Edits to a nanobody directed against bovine VWA7

The target was von Willebrand factor A domain-containing protein 7 (VWA7) from Bos taurus.

Target sequence: ASSLSFVLDTTGSMGEEINAAKIQARHIVEQRRGTPMEPTQYVLVPFHDPGFGPVFTTSDPDSFWQQLNEMHALGGGDEPEMCLSALELALLHTPPLSDIFVFTDASPKDAFLTNRVESLTQERRCRVTFLVTEDPSRAQGRARREVLSPLRFEPYEAVALASGGEVIFTEDQYIQDVAAIVGDSIADLVTLPL

Starting nanobody, numbered sequentially rather than by an antibody scheme: QLQLVESGGGLVQPGGSLRLSCAASGFTFSYYGMAWVRQPHGKGLEYIATISGSGSRTYYSDSVKGRFTISRDNAKNTLYLQMNSLKPEDTAMYYCATPRYWSGGYEDYKGQGTQVTVSS

Predicted complex (target, then binder):
Amino acid sequence: ASSLSFVLDTTGSMGEEINAAKIQARHIVEQRRGTPMEPTQYVLVPFHDPGFGPVFTTSDPDSFWQQLNEMHALGGGDEPEMCLSALELALLHTPPLSDIFVFTDASPKDAFLTNRVESLTQERRCRVTFLVTEDPSRAQGRARREVLSPLRFEPYEAVALASGGEVIFTEDQYIQDVAAIVGDSIADLVTLPL
Amino acid sequence: QLQLVESGGGLVQPGGSLRLSCAASGFTFSYYGMAWVRQPHGKGLEYIATISGSGSRTYYSDSVKGRFTISRDNAKNTLYLQMNSLKPEDTAMYYCATPRYWSGGYEDYKGQGTQVTVSS
Repeated sequence: ASSLSFVLDTTGSMGEEINAAKIQARHIVEQRRGTPMEPTQYVLVPFHDPGFGPVFTTSDPDSFWQQLNEMHALGGGDEPEMCLSALELALLHTPPLSDIFVFTDASPKDAFLTNRVESLTQERRCRVTFLVTEDPSRAQGRARREVLSPLRFEPYEAVALASGGEVIFTEDQYIQDVAAIVGDSIADLVTLPL
Repeated sequence: QLQLVESGGGLVQPGGSLRLSCAASGFTFSYYGMAWVRQPHGKGLEYIATISGSGSRTYYSDSVKGRFTISRDNAKNTLYLQMNSLKPEDTAMYYCATPRYWSGGYEDYKGQGTQVTVSS
């Protein structure tokens, strides 16, 4: 009995990432349909600047799929987003021993929550995987004088490590393929005792 | 109290090698990624290498790729930079950095630095 939980950056640049989340959800649902390992709950938490949420929770995969289909990338905001706030909310609504997938192209605006979220992943025994469509070494921000630290994604690395998950950096053109591969890996992990 | 202390700098001839160390204390070292950052005299900061908390991921700037190697020893709370094939353009103050965040913001905390001078 587990949840499939998604935390989605819905800023204007995220169209491919939203599609990737749809593909991944389809893979997991289809591979587990009619088995004891079928997710019993689906959780979706969108985020953007300045807001995050609301939480969408359902036991019906068709309702979840419909909610995802209604998601659209919104107009731009500042590059840092409220990712960790959304993730905290998802963790509070996700049953133990579940996987949570985070899709974003931006570093967190709310990095001060890092230690809180780390603790919550361990308390809830949830594995968090970040799919980030950005080059962490990119130093030039959008503002003329902005210099981006390559360490700006370290909060995501810290949370992933604490939870037993990982951070995957990729590009828009590959995100759908990467999400499918990650979804297949989760299906394989379910067949192994741990 | 968080502290980062760099050492190992000095004067070296072009083509030479140096190994920098950064001793860390006051936080759980293995939880956080680290970077080496350099500042040539009168110029801005340049992030030249990063390493994840576990040591499994590294990134290098084009200016040092293939010549410098970042590593860490989490049992000793120490970050390293092996610098080979040094050039005069590598002359700079070298800092180690780690992310620090609080309710109002984020910054890369840096130590006091160690000077590297590459000269004939």

Nothing was measured in the laboratory: every structure and every effect on binding was a computational prediction.

Design 1. The edits Y101W+W102S+S103I, in the binder's CDR3 loop, were predicted to help binding greatly. The starting nanobody could not be placed reliably on the target, whereas W101 now lay against target A111, T114, E154, P155 and A158. Binder S102 and I103 only grazed target F112. The broad indole ring plausibly suited this largely nonpolar patch, but removing bulk from position 102 may have mattered as much, and the edits were not separated. This design became the template.

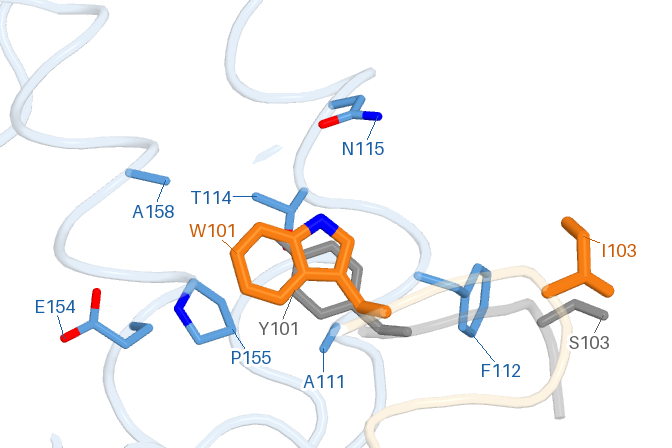
Y101W and S103I near target A111, F112, T114, E154, P155 and A158, with old side chains in gray, new ones in orange and target residues in blue. Each close-up shows one of several predicted models, with close polar atoms joined by dashes; some don't hold up in repeat predictions, and the text doesn't count them.

Design 2. The S52T+W101Y+S102F variant was predicted to associate far less readily than the template and was discarded. Binder S52 had made no consistent contact, W101 had covered the patch around target P155, and after the edits no dependable binding mode remained. Like the starting nanobody, this variant paired Y101 with a large aromatic residue at 102, which suggested an unfavorable combination, although S52T could also have contributed.

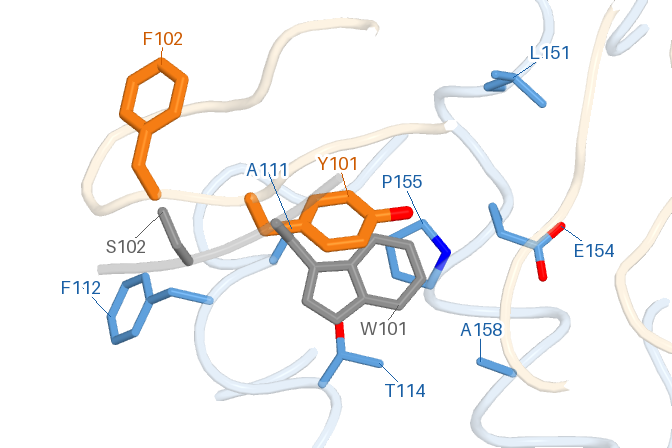
W101Y and S102F with target A111, F112, T114, L151, E154, P155 and A158.

Design 3. With S52R alone, the binder was predicted to hold the target more loosely. A small side chain without a steady partner became a long, positively charged one, and the position of the nanobody became uncertain. No contacts were therefore available to explain the loss, and the template was kept.

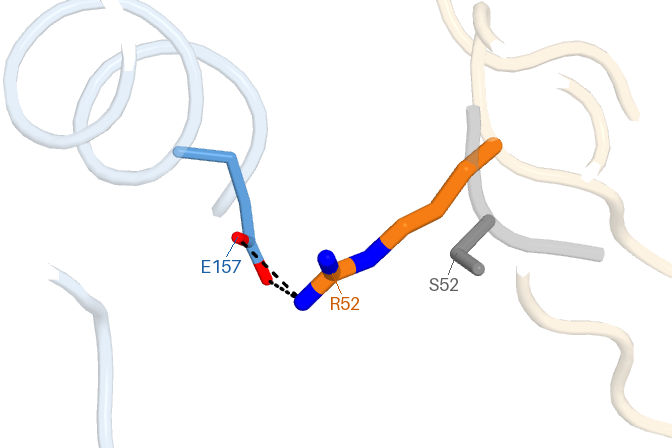
S52R with target E157.

Design 4. The complex bearing R57F+D108L was predicted to be far looser than that of the template. Binder R57 had formed a salt bridge with target E157 and rested against F169, while binder D108 had hydrogen-bonded to target S149. The hydrophobic replacements could supply neither polar interaction, a likely reason why no reliable complex emerged. Either edit or both may have been responsible, and neither was retained.

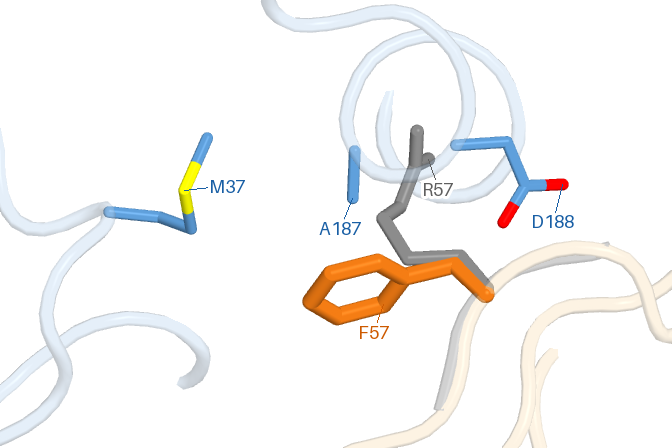
R57F, with the previous binder superimposed on the new pose and target M37, A187 and D188 shown.

Design 5. Introduced into the template, G53Y tightened predicted binding. The glycine in CDR2 had no lasting contact, whereas the tyrosine packed against target L161. Covering this helical leucine with an aromatic ring probably outweighed the accompanying loss of contact between binder Y106 and target A111. The edit was carried forward.

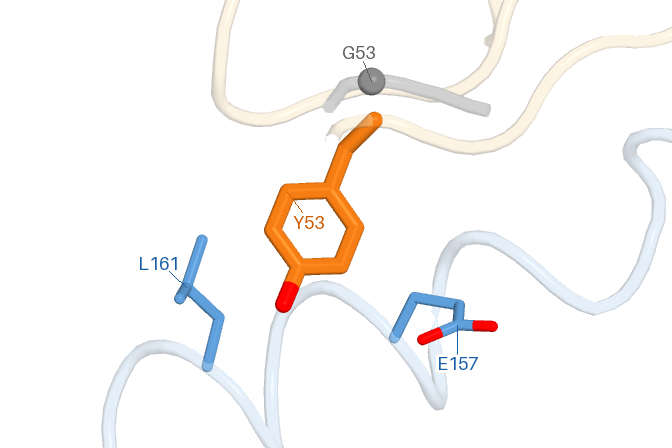
G53Y with target E157 and L161.

Design 6. The pair T50H+W101Y was predicted to hurt binding. H50 kept the threonine's contact with target P150 and added S137, while Y101 retained target A111, T114 and P155 but not E154 or A158. Elsewhere, binder Y32, G105 and Y106 gained contacts with target A158, K109 and S149, respectively, but binder Y59, P99 and Y106 parted from target S137, L151 and P155. The lost packing may have outweighed the gains, and the template was unchanged.

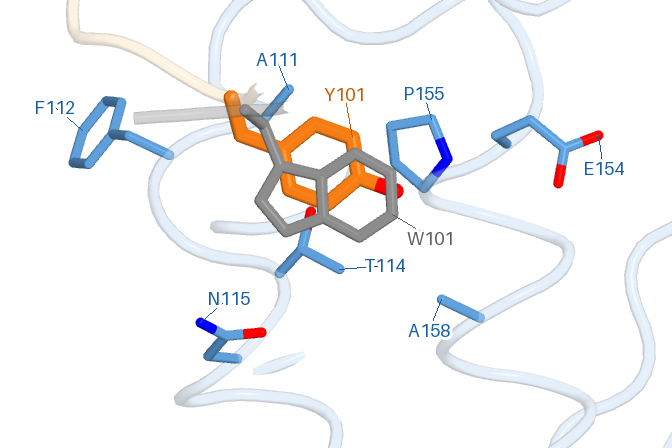
W101Y with target A111, T114, E154, P155 and A158.

Design 7. The T50Y+W101Y+G104D+Y106W variant was predicted to associate more readily than the template. Where T50 had reached only target P150, Y50 packed against P150, L151 and E154 and hydrogen-bonded to E154. Tyrosine suited this spot chemically, offering a ring to the nonpolar residues and a hydroxyl to the carboxylate. W106 kept target L151 and R152, exchanged P155 for A111 and lost a hydrogen bond to the L151 backbone. Binder D108 also came to rest on L151. Y101 touched only target T114 and P155, and D104 had no steady partner. The gains at position 50 may have offset the smaller ring at 101, but no edit was isolated. All four entered the template.

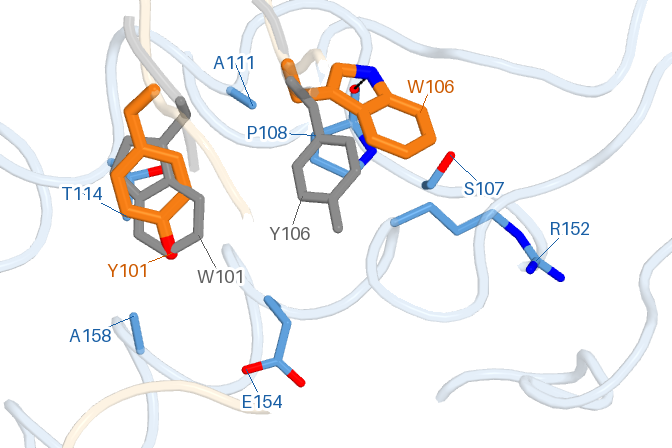
W101Y and Y106W with target residues including A111, T114, R152 and E154.

Design 8. With S52R made on this template, the binder was predicted to hold the target more tightly. Unlike the serine, R52 lay along target E157 and formed salt bridges with both E157 and E166, matching a positive charge to an acidic patch. The same edit had been harmful in design 3, so its value depended on context; the nearby Y50 and Y53, added since, may have helped position the arginine. It was retained.

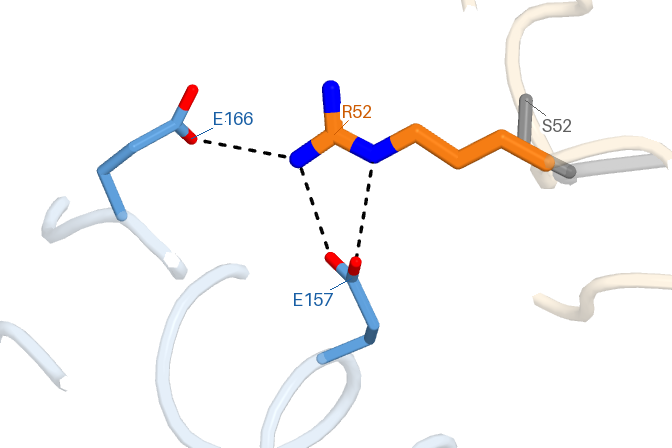
S52R with target E157 and E166.

Design 9. The complex bearing Y31K+S61A+S102T+I103G+G105I was predicted to be slightly tighter. Binder Y31 had only brushed target L161, whereas K31 formed a salt bridge with target E118. None of the other new residues contacted the target consistently, although binder Y101 gained packing against target F112. The small gain could have come from the charge pair or from an adjustment of CDR3. This design became the template.

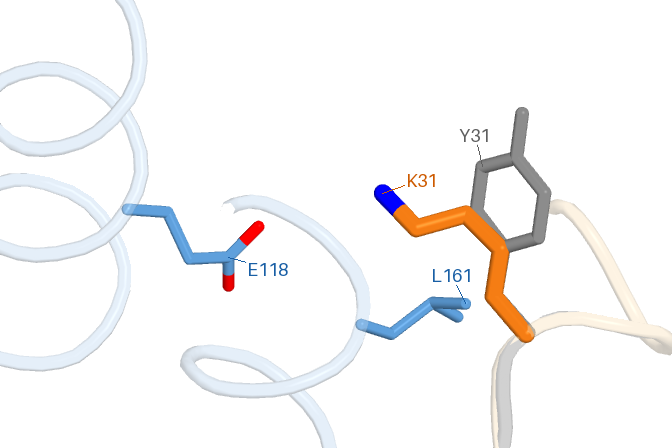
Y31K with target E118 and L161.

Design 10. Introduced into the template, Y50L+I105T loosened predicted binding and was not kept. L50 touched target P136 and P150 but gave up L151 and E154, including the hydrogen bond, while position 105 still had no steady partner. The salt bridges from binder K31 to target E118 and from binder R57 to target E157 also disappeared. New contacts by binder R57, Y59 and Y60 apparently did not compensate.

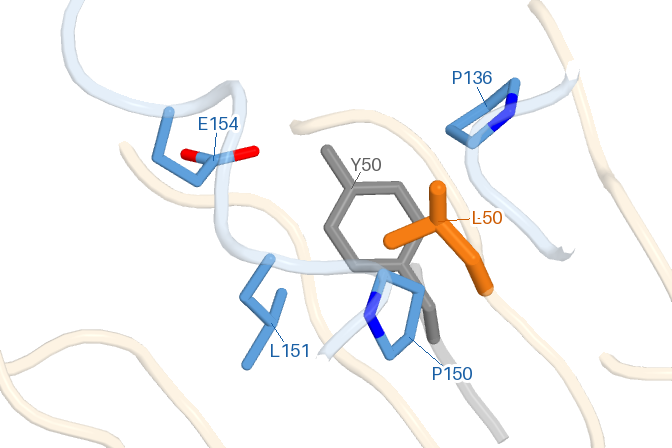
Y50L with target P136, P150, L151 and E154.

Design 11. The pair Y50H+I105T was predicted to leave binding essentially unchanged. H50 contacted only target P150, and T105 had no consistent contact. Binder K31 moved from target E118 to L161, and binder R57 exchanged target E157 and F169 for a salt bridge with E166 and a hydrogen bond to the V167 backbone. Because design 10 shared I105T, histidine was evidently preferred to leucine at position 50. A flat, polar ring may thus have mattered more than the specific hydrogen bond to target E154. The template was kept.

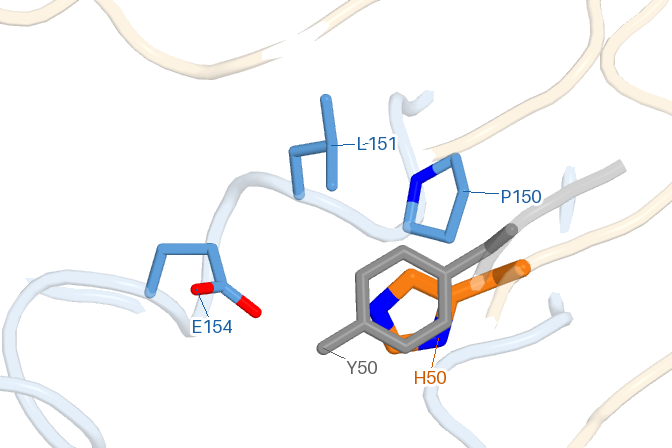
Y50H with target P150, L151 and E154.

Design 12. The S30D+Y50M+D104N variant was predicted to associate less readily and was set aside. M50 preserved packing with target P150 and L151 but lost E154, and binder R57 lost target E157 and F169. Position 30 remained without a steady contact, and position 104 still only skimmed target F112. The result was consistent with an aliphatic side chain being a poor substitute at 50, although the other edits could have played a part.

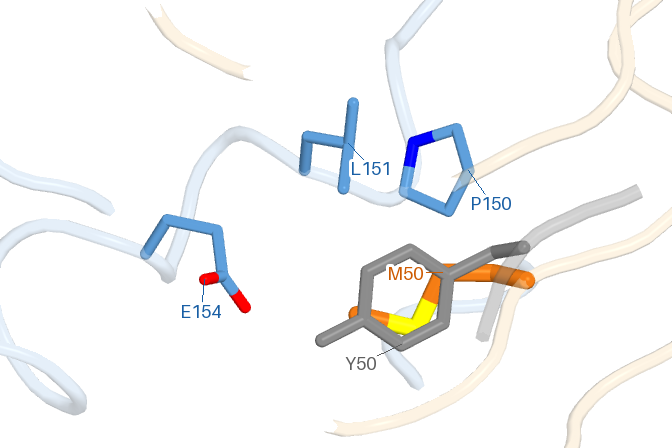
Y50M with target P150, L151 and E154.

Design 13. With P99Y+Y101T, the binder was predicted to hold the target about as well as the template did. Y99 kept the proline's contacts with target L151 and E154 and added A111 and P155. T101 lost the tyrosine's packing and backbone hydrogen bond with target F112 and merely grazed N115. Binder W106 left target E154 and P155 and picked up K109. The new ring at 99 may have made up for these losses, but the edits were not adopted.

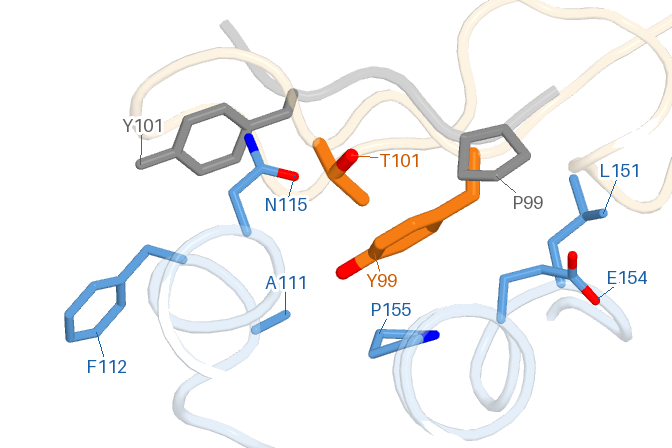
P99Y and Y101T with target A111, F112, N115, L151, E154 and P155.

Design 14. The complex bearing K31S+D104Y was predicted to be about as tight as that of the template. S31 lost the salt bridge with target E118, while Y104 packed against target F112, which the aspartate had scarcely reached. Binder R57 gained a hydrogen bond to target V167, and binder Y101 and W106 each gained one to target T114. These changes may have balanced, or each may have been minor. The template was unchanged.

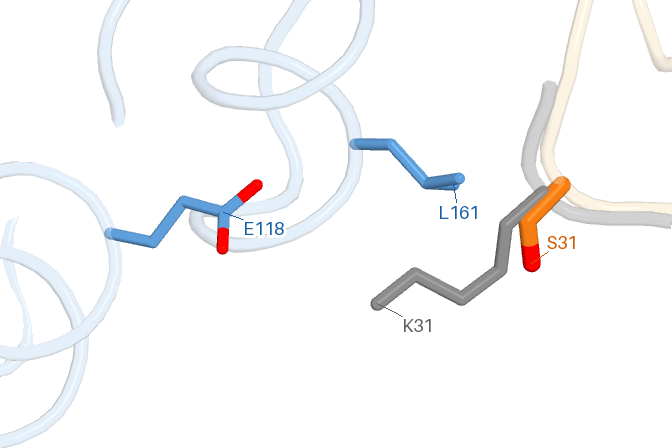
K31S with target E118 and L161.

Design 9 was the best overall, with a confidently modelled interface and far better predicted binding than the starting nanobody. It carried Y31K+T50Y+S52R+G53Y+S61A+W102T+S103G+G104D+G105I+Y106W, position 101 having returned to tyrosine.

Final sequence: QLQLVESGGGLVQPGGSLRLSCAASGFTFSKYGMAWVRQPHGKGLEYIAYIRYSGSRTYYADSVKGRFTISRDNAKNTLYLQMNSLKPEDTAMYYCATPRYTGDIWEDYKGQGTQVTVSS

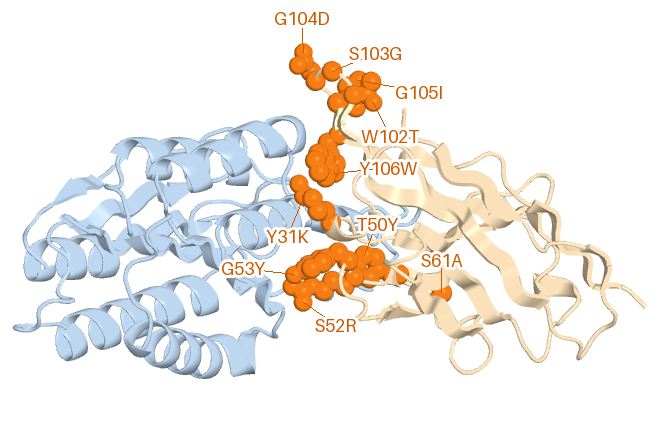
The final complex, with the target in pale blue, the binder in pale orange and side chains that differ from the start as orange spheres.

The predictions favored a binder that covered the target's V147–P155 stretch and neighboring helical surfaces with rings. Binder Y47 lay along target V147–P150, Y50 and P99 met L151 and E154, Y53 covered L161, and Y59 met P136 and S137. In CDR3, Y101 engaged target F112, and W106 spanned A111, T114, E154 and P155, though the placement of aromatic residues in this loop could vary. Position 50 was best served by tyrosine or histidine.

Around this core, the predictions favored arginines at binder positions 52 and 57 facing target E157 and E166, with R52 helping only in the later template, and an aspartate at 108 beside target S149. The lysine at 31 appeared replaceable. Leucine at 50 was disfavored. So, on the evidence of combined edits only, were methionine at 50, a large aromatic residue in place of serine or threonine at 102, and hydrophobic replacement of R57 and D108 together.